The target was an Lrp/AsnC family transcriptional regulator from a Candidatus Bathyarchaeota archaeon. Its binding site combined a strand available for backbone pairing, a helical surface of hydrophobic and charged side chains, and the neighbouring loops.

Target sequence: MAGEIAAIINIFVETEWMEKVTEAVASLPEIVDVYEVTGEFDLVAVARANDISEFRRLIKDKVMKIKGIKSTVTSIILYTHKKDGKLIIE

The starting design was a 90-residue minibinder: HVVRVRTDDVAEGRRRLVELAEGGARRVEVAARVEEEEHEALDRFLAAGVRLAREHRLAIEIEHPPDPDAPFDEETREGALIVTIRLRPQ

The two are predicted to dock like this:
């Protein structure tokens, strides 16, 4: 799994664009989950890329090209401690 | 507290990010203007950020500006993108 990137993409969406943006983000093969959330952001997407180049293309050439997205803040997942209710480490 | 660097040269941004994190800075923010064609340099910048976060146990966020038509400033050109890597204690 060396080189693989997992990330949480926080997305600000133009108000009247939620349906279109959600649909576009959810259609991307690198996106494994999409949540509509309350708070500072509008959508949270979980992404997986096989390497840094695929991650760069996902953000720069796909996500940021979706009309209706105001901005993104992406957190890189350094470790997954629990997934789908199950502990990953030991 | 926060060491902030802004540059119109993403390779310089990468070098500054590495220098600061290896020098012990705990809160670093490097914003680099990236031309549309600078794929490899951007990849190296992102890869350095991820490596440093893992190696130094720092949280990493990657920010992209809102709307490609964002208000002008002296570091922004038409077709260019600002990519900000933020490192902070976990």
């Amino acid at each position: 799994m060396a080189g693989e990137i997992a990330a949480i993409i926080n997305i600000f969406v133009e108000t009247e664009w939620m349906e279109k943006v959600t649909e576009a983000v959810a259609s991307l093969p690198e996106i494994v989950d999409v949540y509509e959330v309350t708070g500072e952001f509008d959508l949270v997407a979980v992404a997986r890329a096989n390497d840094i180049s695929e991650f760069r293309r996902l953000i720069k050439d796909k996500v940021m090209k979706i009309k209706g997205i105001k901005s993104t803040v992406t957190s890189i997942i350094l470790y997954t401690h629990k997934k789908d209710g199950k502990l990953i480490i030991e | 507290h926060v060491v902030r660097v802004r540059t119109d040269d993403v390779a310089e941004g990468r070098r500054r990010l590495v220098e600061l994190a290896e020098g012990g800075a705990r809160r670093v923010e490097v914003a680099a203007r990236v031309e549309e064609e600078e794929h490899e340099a951007l990849d190296r910048f992102l890869a350095a950020g991820v490596r440093l976060a893992r190696e130094h146990r720092l949280a990493i966020e990657i920010e992209h500006p809102p709307d490609p038509d964002a208000p002008f400033d002296e570091e922004t050109r038409e077709g260019a993108l600002i990519v900000t890597i933020r490192l902070r204690p976990q």

All structures and outcomes here were predicted by computer, and none was checked in the lab. Each mutant was made from the running best binder, and residues are the binder's unless labelled as the target's.

The first mutant combined p.Ala47Ser and p.Gln90Met. Ala47, in the second helix, rested against target Ile52, while terminal Gln90 grazed target Leu78. Predicted affinity was maintained. Serine eased away from its partner as methionine settled against its own, perhaps an even trade. The starting design stayed.

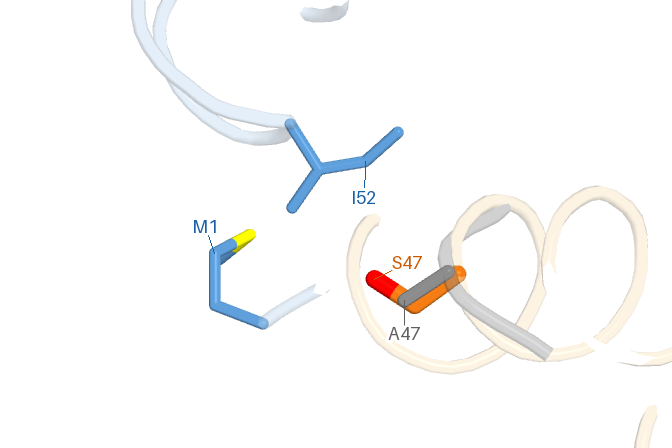
p.Ala47Ser near target Met1 and Ile52, with the old side chain gray, the new one orange and target residues blue. Here and below, any dashes link polar atoms that lie close in one sampled model; some don't hold up in repeat predictions, and the text doesn't count them.

Next came p.His64Ser and p.Glu75His. His64, in the third strand, touched target Ile59 and Met64 and paired backbones with target Thr72; loop residue Glu75 had no steady partner. The modelled association seemed to improve, making this the running best. Ser64 only brushed those residues and His75 stayed free, but Arg77 hydrogen-bonded to the backbone of target Met64, and Glu36 formed a salt bridge with target Lys65. The smaller serine may have let these loops settle closer.

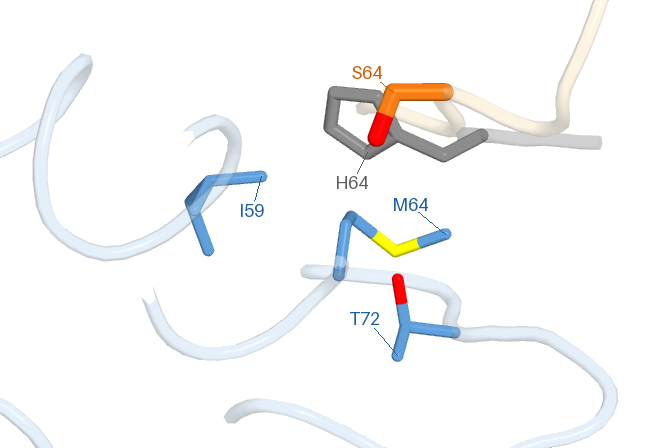
p.His64Ser beside target Ile59, Met64 and Thr72.

With p.Ala53Asn and p.Arg77Lys, the changes fell on a helix alanine skimming target Leu78 and the arginine gripping the target from Met64 to Ile69. Predicted engagement faded sharply, and both were dropped. The new residues made only glancing contacts, and a backbone bond to target Ile76 disappeared. Lysine kept the charge but probably could not replace arginine's branched array of hydrogen-bond donors.

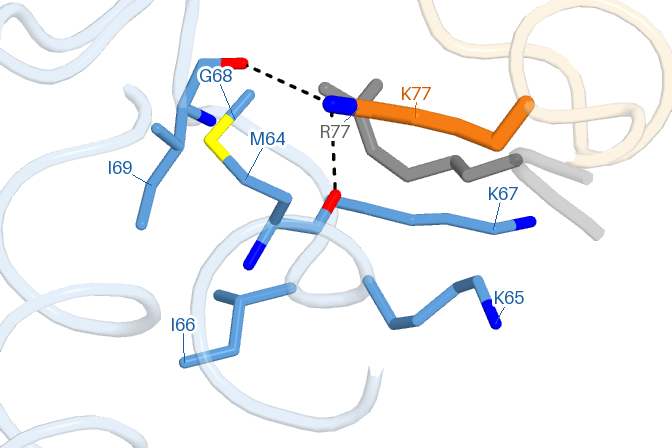
p.Arg77Lys beside target Met64 through Ile69.

The pair p.Ser64Asp and p.Arg77Ser changed that arginine and the serine near target Ile59 and Met64. It was expected to lower affinity greatly and was discarded. The binder could not be placed reliably, so no contacts could explain the result.

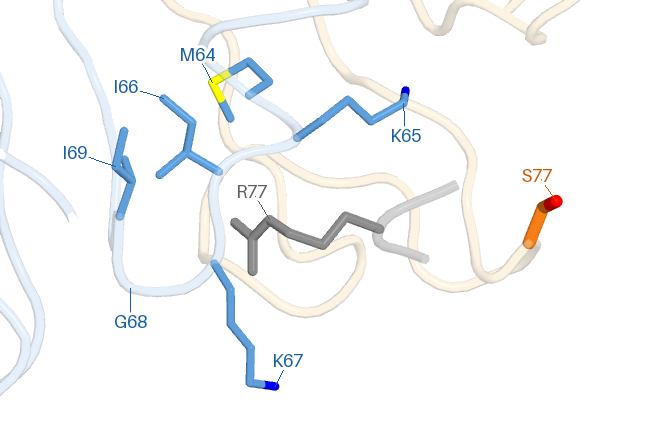
p.Arg77Ser overlaid on the earlier design's pose, with target Met64 through Ile69.

Another mutant joined p.Ser64Glu, at the same lightly engaged serine, to p.Glu78Asp, at a loop residue grazing target Lys65. It greatly weakened predicted affinity and was set aside. Glu64 recovered the original histidine's contacts, but Asp78 touched nothing steadily and Arg77 lost much of its grip. An acid may have been costly against this hydrophobic patch.

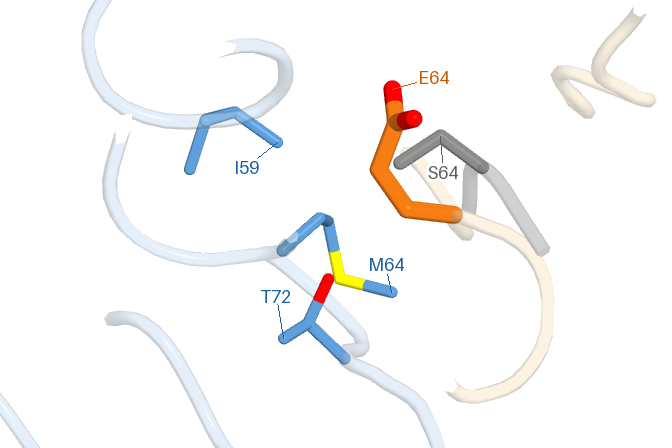
p.Ser64Glu with target Ile59, Met64 and Thr72.

Then came p.Arg54Glu and p.Leu58Glu. Helix residue Arg54 hydrogen-bonded to the backbone of target Glu4, and loop residue Leu58 brushed target Leu78. In silico, affinity fell steeply, so neither was kept. Both glutamates merely skimmed target Leu78, and the bond to target Glu4 vanished. Glu36 and Arg77 also lost interactions, suggesting a wider shift.

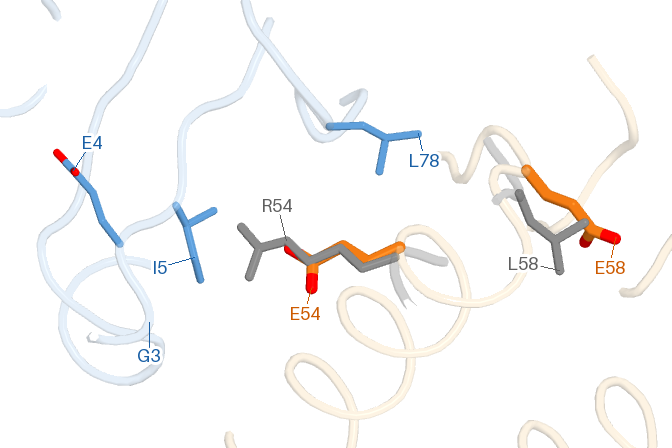
p.Arg54Glu and p.Leu58Glu near target Gly3, Glu4, Ile5 and Leu78.

The mutations p.Glu35Thr and p.Ala47Ile altered a loop residue grazing target Lys60 and the alanine against target Ile52. Computed affinity decreased greatly, and the running best stood. Both contacts persisted, but Val50, Ile62 and Arg77 lost some packing, as though the bulkier isoleucine had propped the surfaces apart.

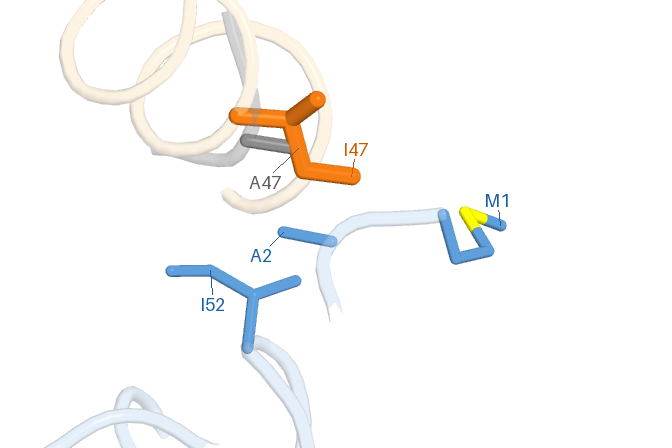
p.Ala47Ile near target Met1, Ala2 and Ile52.

In p.Glu63Tyr with p.Gln90Gly, the old residues lay against target Val73 and at the edge of target Leu78, respectively. The modelled association seemed to deteriorate badly, and the pair was dropped. Tyrosine kept the strand contact, glycine had no partner, and Arg77's hold loosened for no obvious local reason.

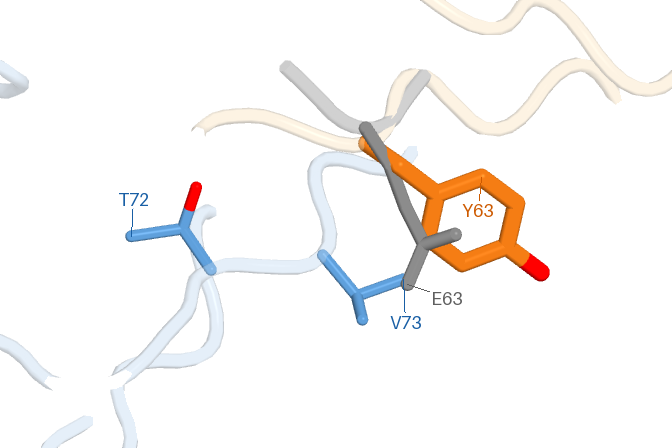
p.Glu63Tyr beside target Thr72 and Val73.

The loop mutations p.Glu35Arg and p.Glu36Ser followed. Glu35 grazed target Lys60, while Glu36 formed salt bridges with target Lys60 and Lys65. Engagement was predicted to remain steady, and neither was adopted. Arg35 had no partner and Ser36 kept only a backbone bond, but a new bridge from Glu78 to target Lys65 and less repulsion from target Asp61 may have compensated.

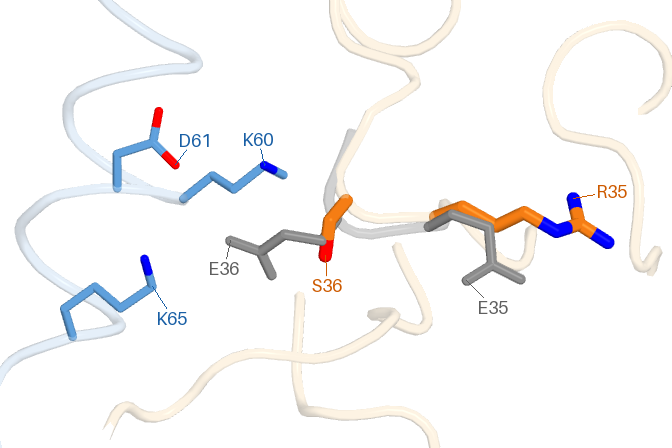
p.Glu36Ser and p.Glu35Arg near target Lys60, Asp61 and Lys65.

The pair p.Ala47Leu and p.Gln90Trp revisited the neighbours of target Ile52 and Leu78. It was expected to lower affinity substantially and was not kept. Leu47 still met target Ile52, Trp90 found no lasting contact, and Arg77 slipped off target Ile66, although Ser64 gained a backbone bond. Bulk at position 47 was again a plausible cause.

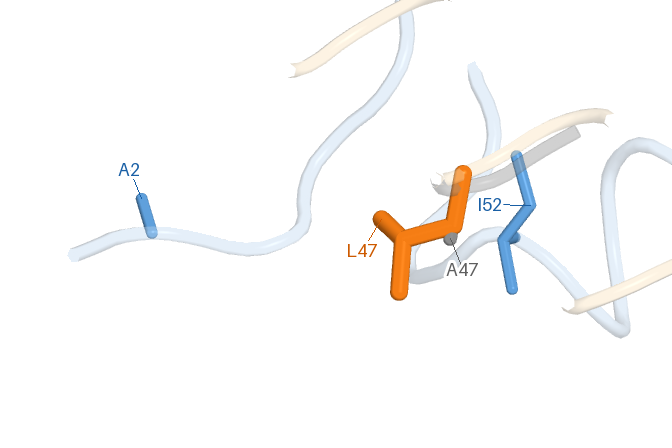
p.Ala47Leu near target Ala2 and Ile52.

Next, p.His39Asn replaced a helix residue lying against target Arg56, while p.His75Glu restored the original residue at an unengaged position. This improved predicted affinity and became the running best. Asn39 kept the packing and added hydrogen bonds to target Arg56 and Lys60, natural donors for its amide oxygen. With Glu75 still free, asparagine was the likelier contributor, though it was not tried alone.

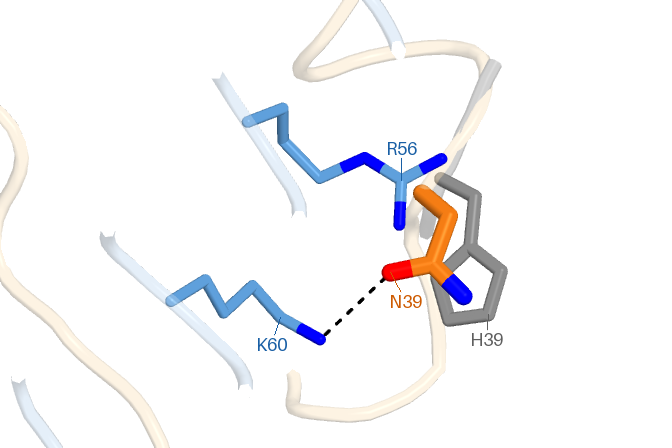
p.His39Asn with target Arg56 and Lys60.

The strand mutations p.Ser64Phe and p.Pro65Arg replaced residues that both lightly touched target Met64. In silico, affinity rose, and both were carried forward. Phe64 nestled against target Ile59, Lys60 and Met64 and paired backbones with target Thr72, while Arg65 made only slight contacts. The uncharged ring probably suited this largely hydrophobic patch.

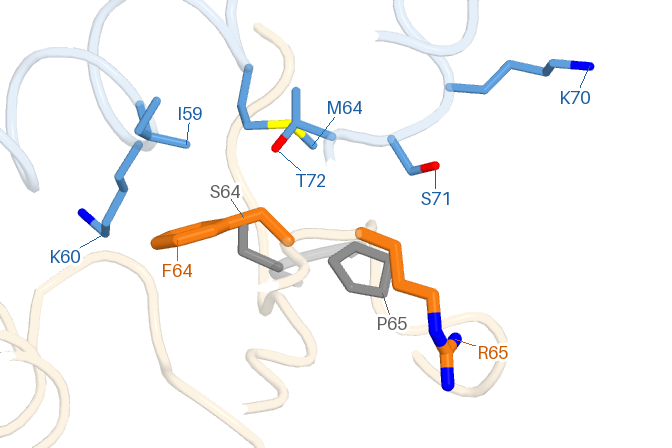
p.Ser64Phe and p.Pro65Arg with target Ile59, Lys60, Met64 and Lys70 through Thr72.

With p.Asn39Glu and p.Leu58Tyr, the changes reached the partner of target Arg56 and Lys60 and the leucine skimming target Leu78. Predicted affinity was maintained, as was the running best. Glu39 formed a salt bridge with target Arg56, perhaps offset by losing target Lys60 and approaching target Asp61. Tyr58 remained peripheral.

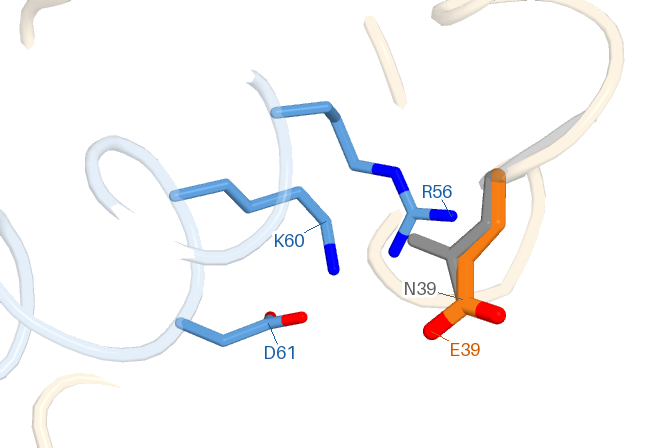
p.Asn39Glu near target Arg56, Lys60 and Asp61.

The following mutant carried p.Leu46Phe and p.Leu81Pro. Helix residue Leu46 sat against target Ile52, Phe55 and Arg56, and Leu81, in the fourth strand, against target Lys60. The computed association seemed to deteriorate, so both were dropped. Phe46 kept its partners, but Pro81 lost contact, as did Ala47 and Arg54. Either the ring's bulk or proline's poor fit in a strand could have been responsible.

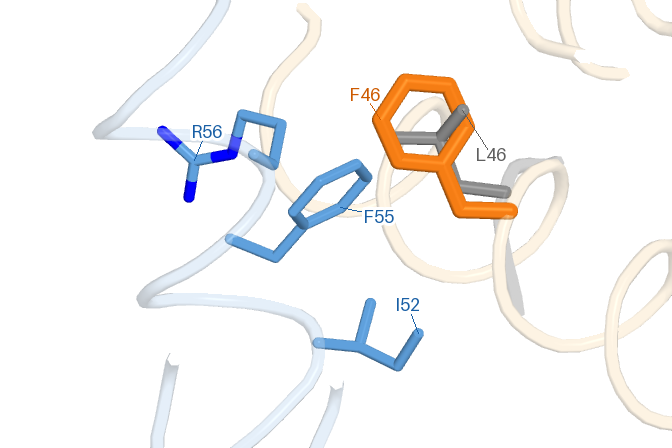
p.Leu46Phe with target Ile52, Phe55 and Arg56.

Then p.Arg54Asn and p.Glu75Asp changed the arginine bonded to target Glu4 and a glutamate now grazing target Lys67. Modelled engagement likely remained steady, and neither was retained. Asn54 lost contact and Ile60 lost a backbone bond, but a salt bridge from Asp75 to target Lys67 possibly made up the difference.

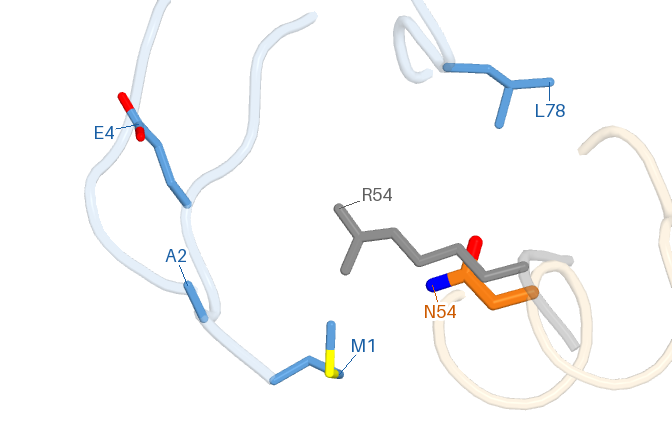
p.Arg54Asn near target Met1, Ala2, Glu4 and Leu78.

The mutations p.Val3Pro, in the first strand, and p.Glu40Arg, in the second helix, replaced residues without stable target contacts. They were expected to leave affinity intact and were not adopted. Neither new residue engaged the target, which probably explained the tolerance.

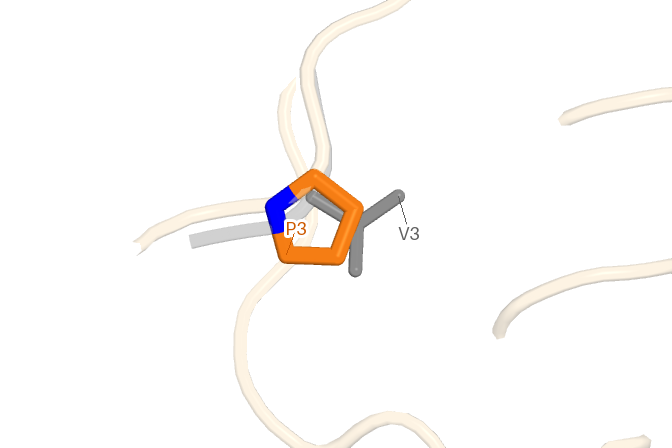
p.Val3Pro, with no target residue close enough to draw.

The pair p.Asn39Asp and p.Asp43Glu altered helix residues that both held target Arg56, with Asp43 also bonding to target Ser53. It left predicted affinity as it was, and the running best stood. Glu43 preserved those polar links. Asp39 formed salt bridges with target Arg56 and Lys60, but repulsion from target Asp61 may have cancelled any benefit.

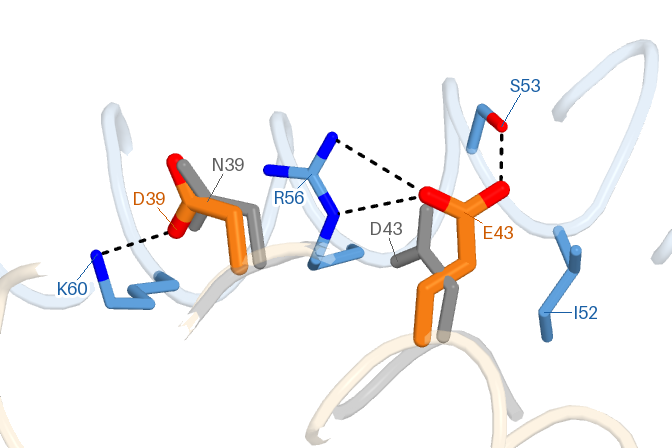
p.Asp43Glu and p.Asn39Asp with target Ile52, Ser53, Arg56 and Lys60.

In p.Ala59Ser with p.Glu75Leu, the strand alanine had no target partner and the glutamate only skimmed target Lys67. In silico, affinity was essentially unaltered, and neither was kept. Both new residues stayed clear of the target. Arg77 lost a backbone bond to target Lys65, apparently a tolerable loss.

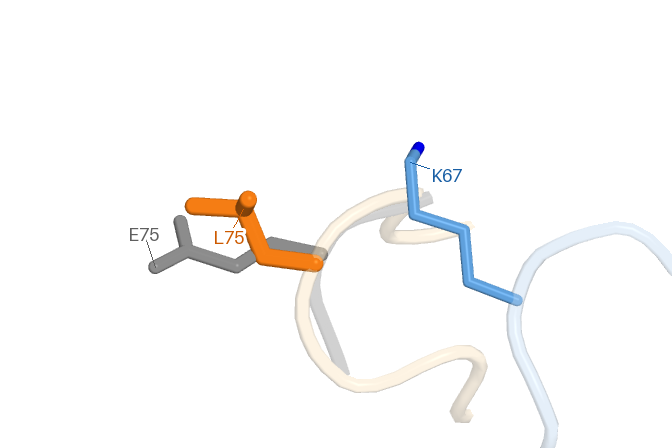
p.Glu75Leu near target Lys67.

The loop mutations p.Glu35Arg and p.Glu74Pro replaced glutamates grazing target Lys60 and Lys67, respectively. Predicted affinity was maintained, and the running best stayed. Both contacts remained faint, suggesting that neither charge mattered much.

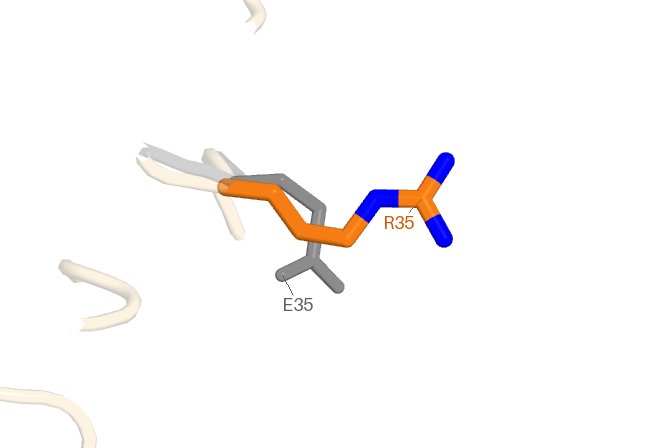
p.Glu35Arg, with no target residue close enough to draw.

The overall best was the mutant that introduced Phe64 and Arg65. It differed from the start by p.His39Asn, p.His64Phe and p.Pro65Arg, and its predicted binding was far better, with a confidently modelled interface.

Final sequence: HVVRVRTDDVAEGRRRLVELAEGGARRVEVAARVEEEENEALDRFLAAGVRLAREHRLAIEIEFRPDPDAPFDEETREGALIVTIRLRPQ

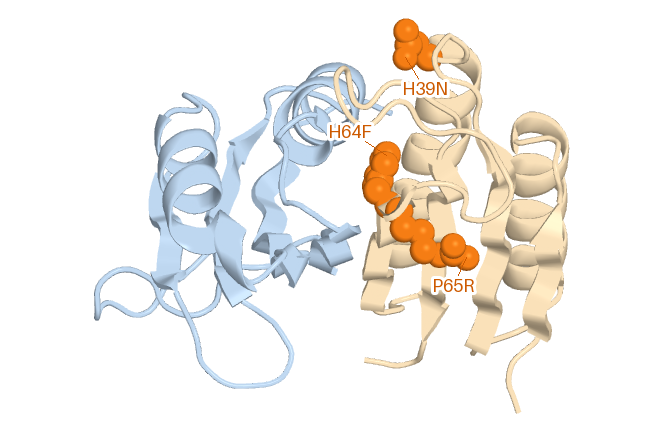
The final complex, with the target pale blue, the binder pale orange and side chains that differ from the start as orange spheres.

The predictions favored a binder that paired its third strand with the target's, using hydrophobic Ile60, Ile62 and Phe64 to cover target Ile76, Phe55, Ile59 and Met64. In the helix, they favored Leu46 and a small residue at 47 against target Ile52, an acid at 43 for target Arg56, and a hydrogen-bond acceptor at 39, where acids did no better than asparagine. They also favored Arg77 reaching the target's backbone: every steep decline with an interpretable structure eroded that grip.

Peripheral positions such as 40, 59, 74 and 75 tolerated change. The changes to avoid were replacing Arg77, adding bulk at 47 and putting an acid at 64, along with the pairings of Glu54 with Glu58, Tyr63 with Gly90, and Phe46 with Pro81. Because mutations always came in pairs, each single-position preference remained an inference.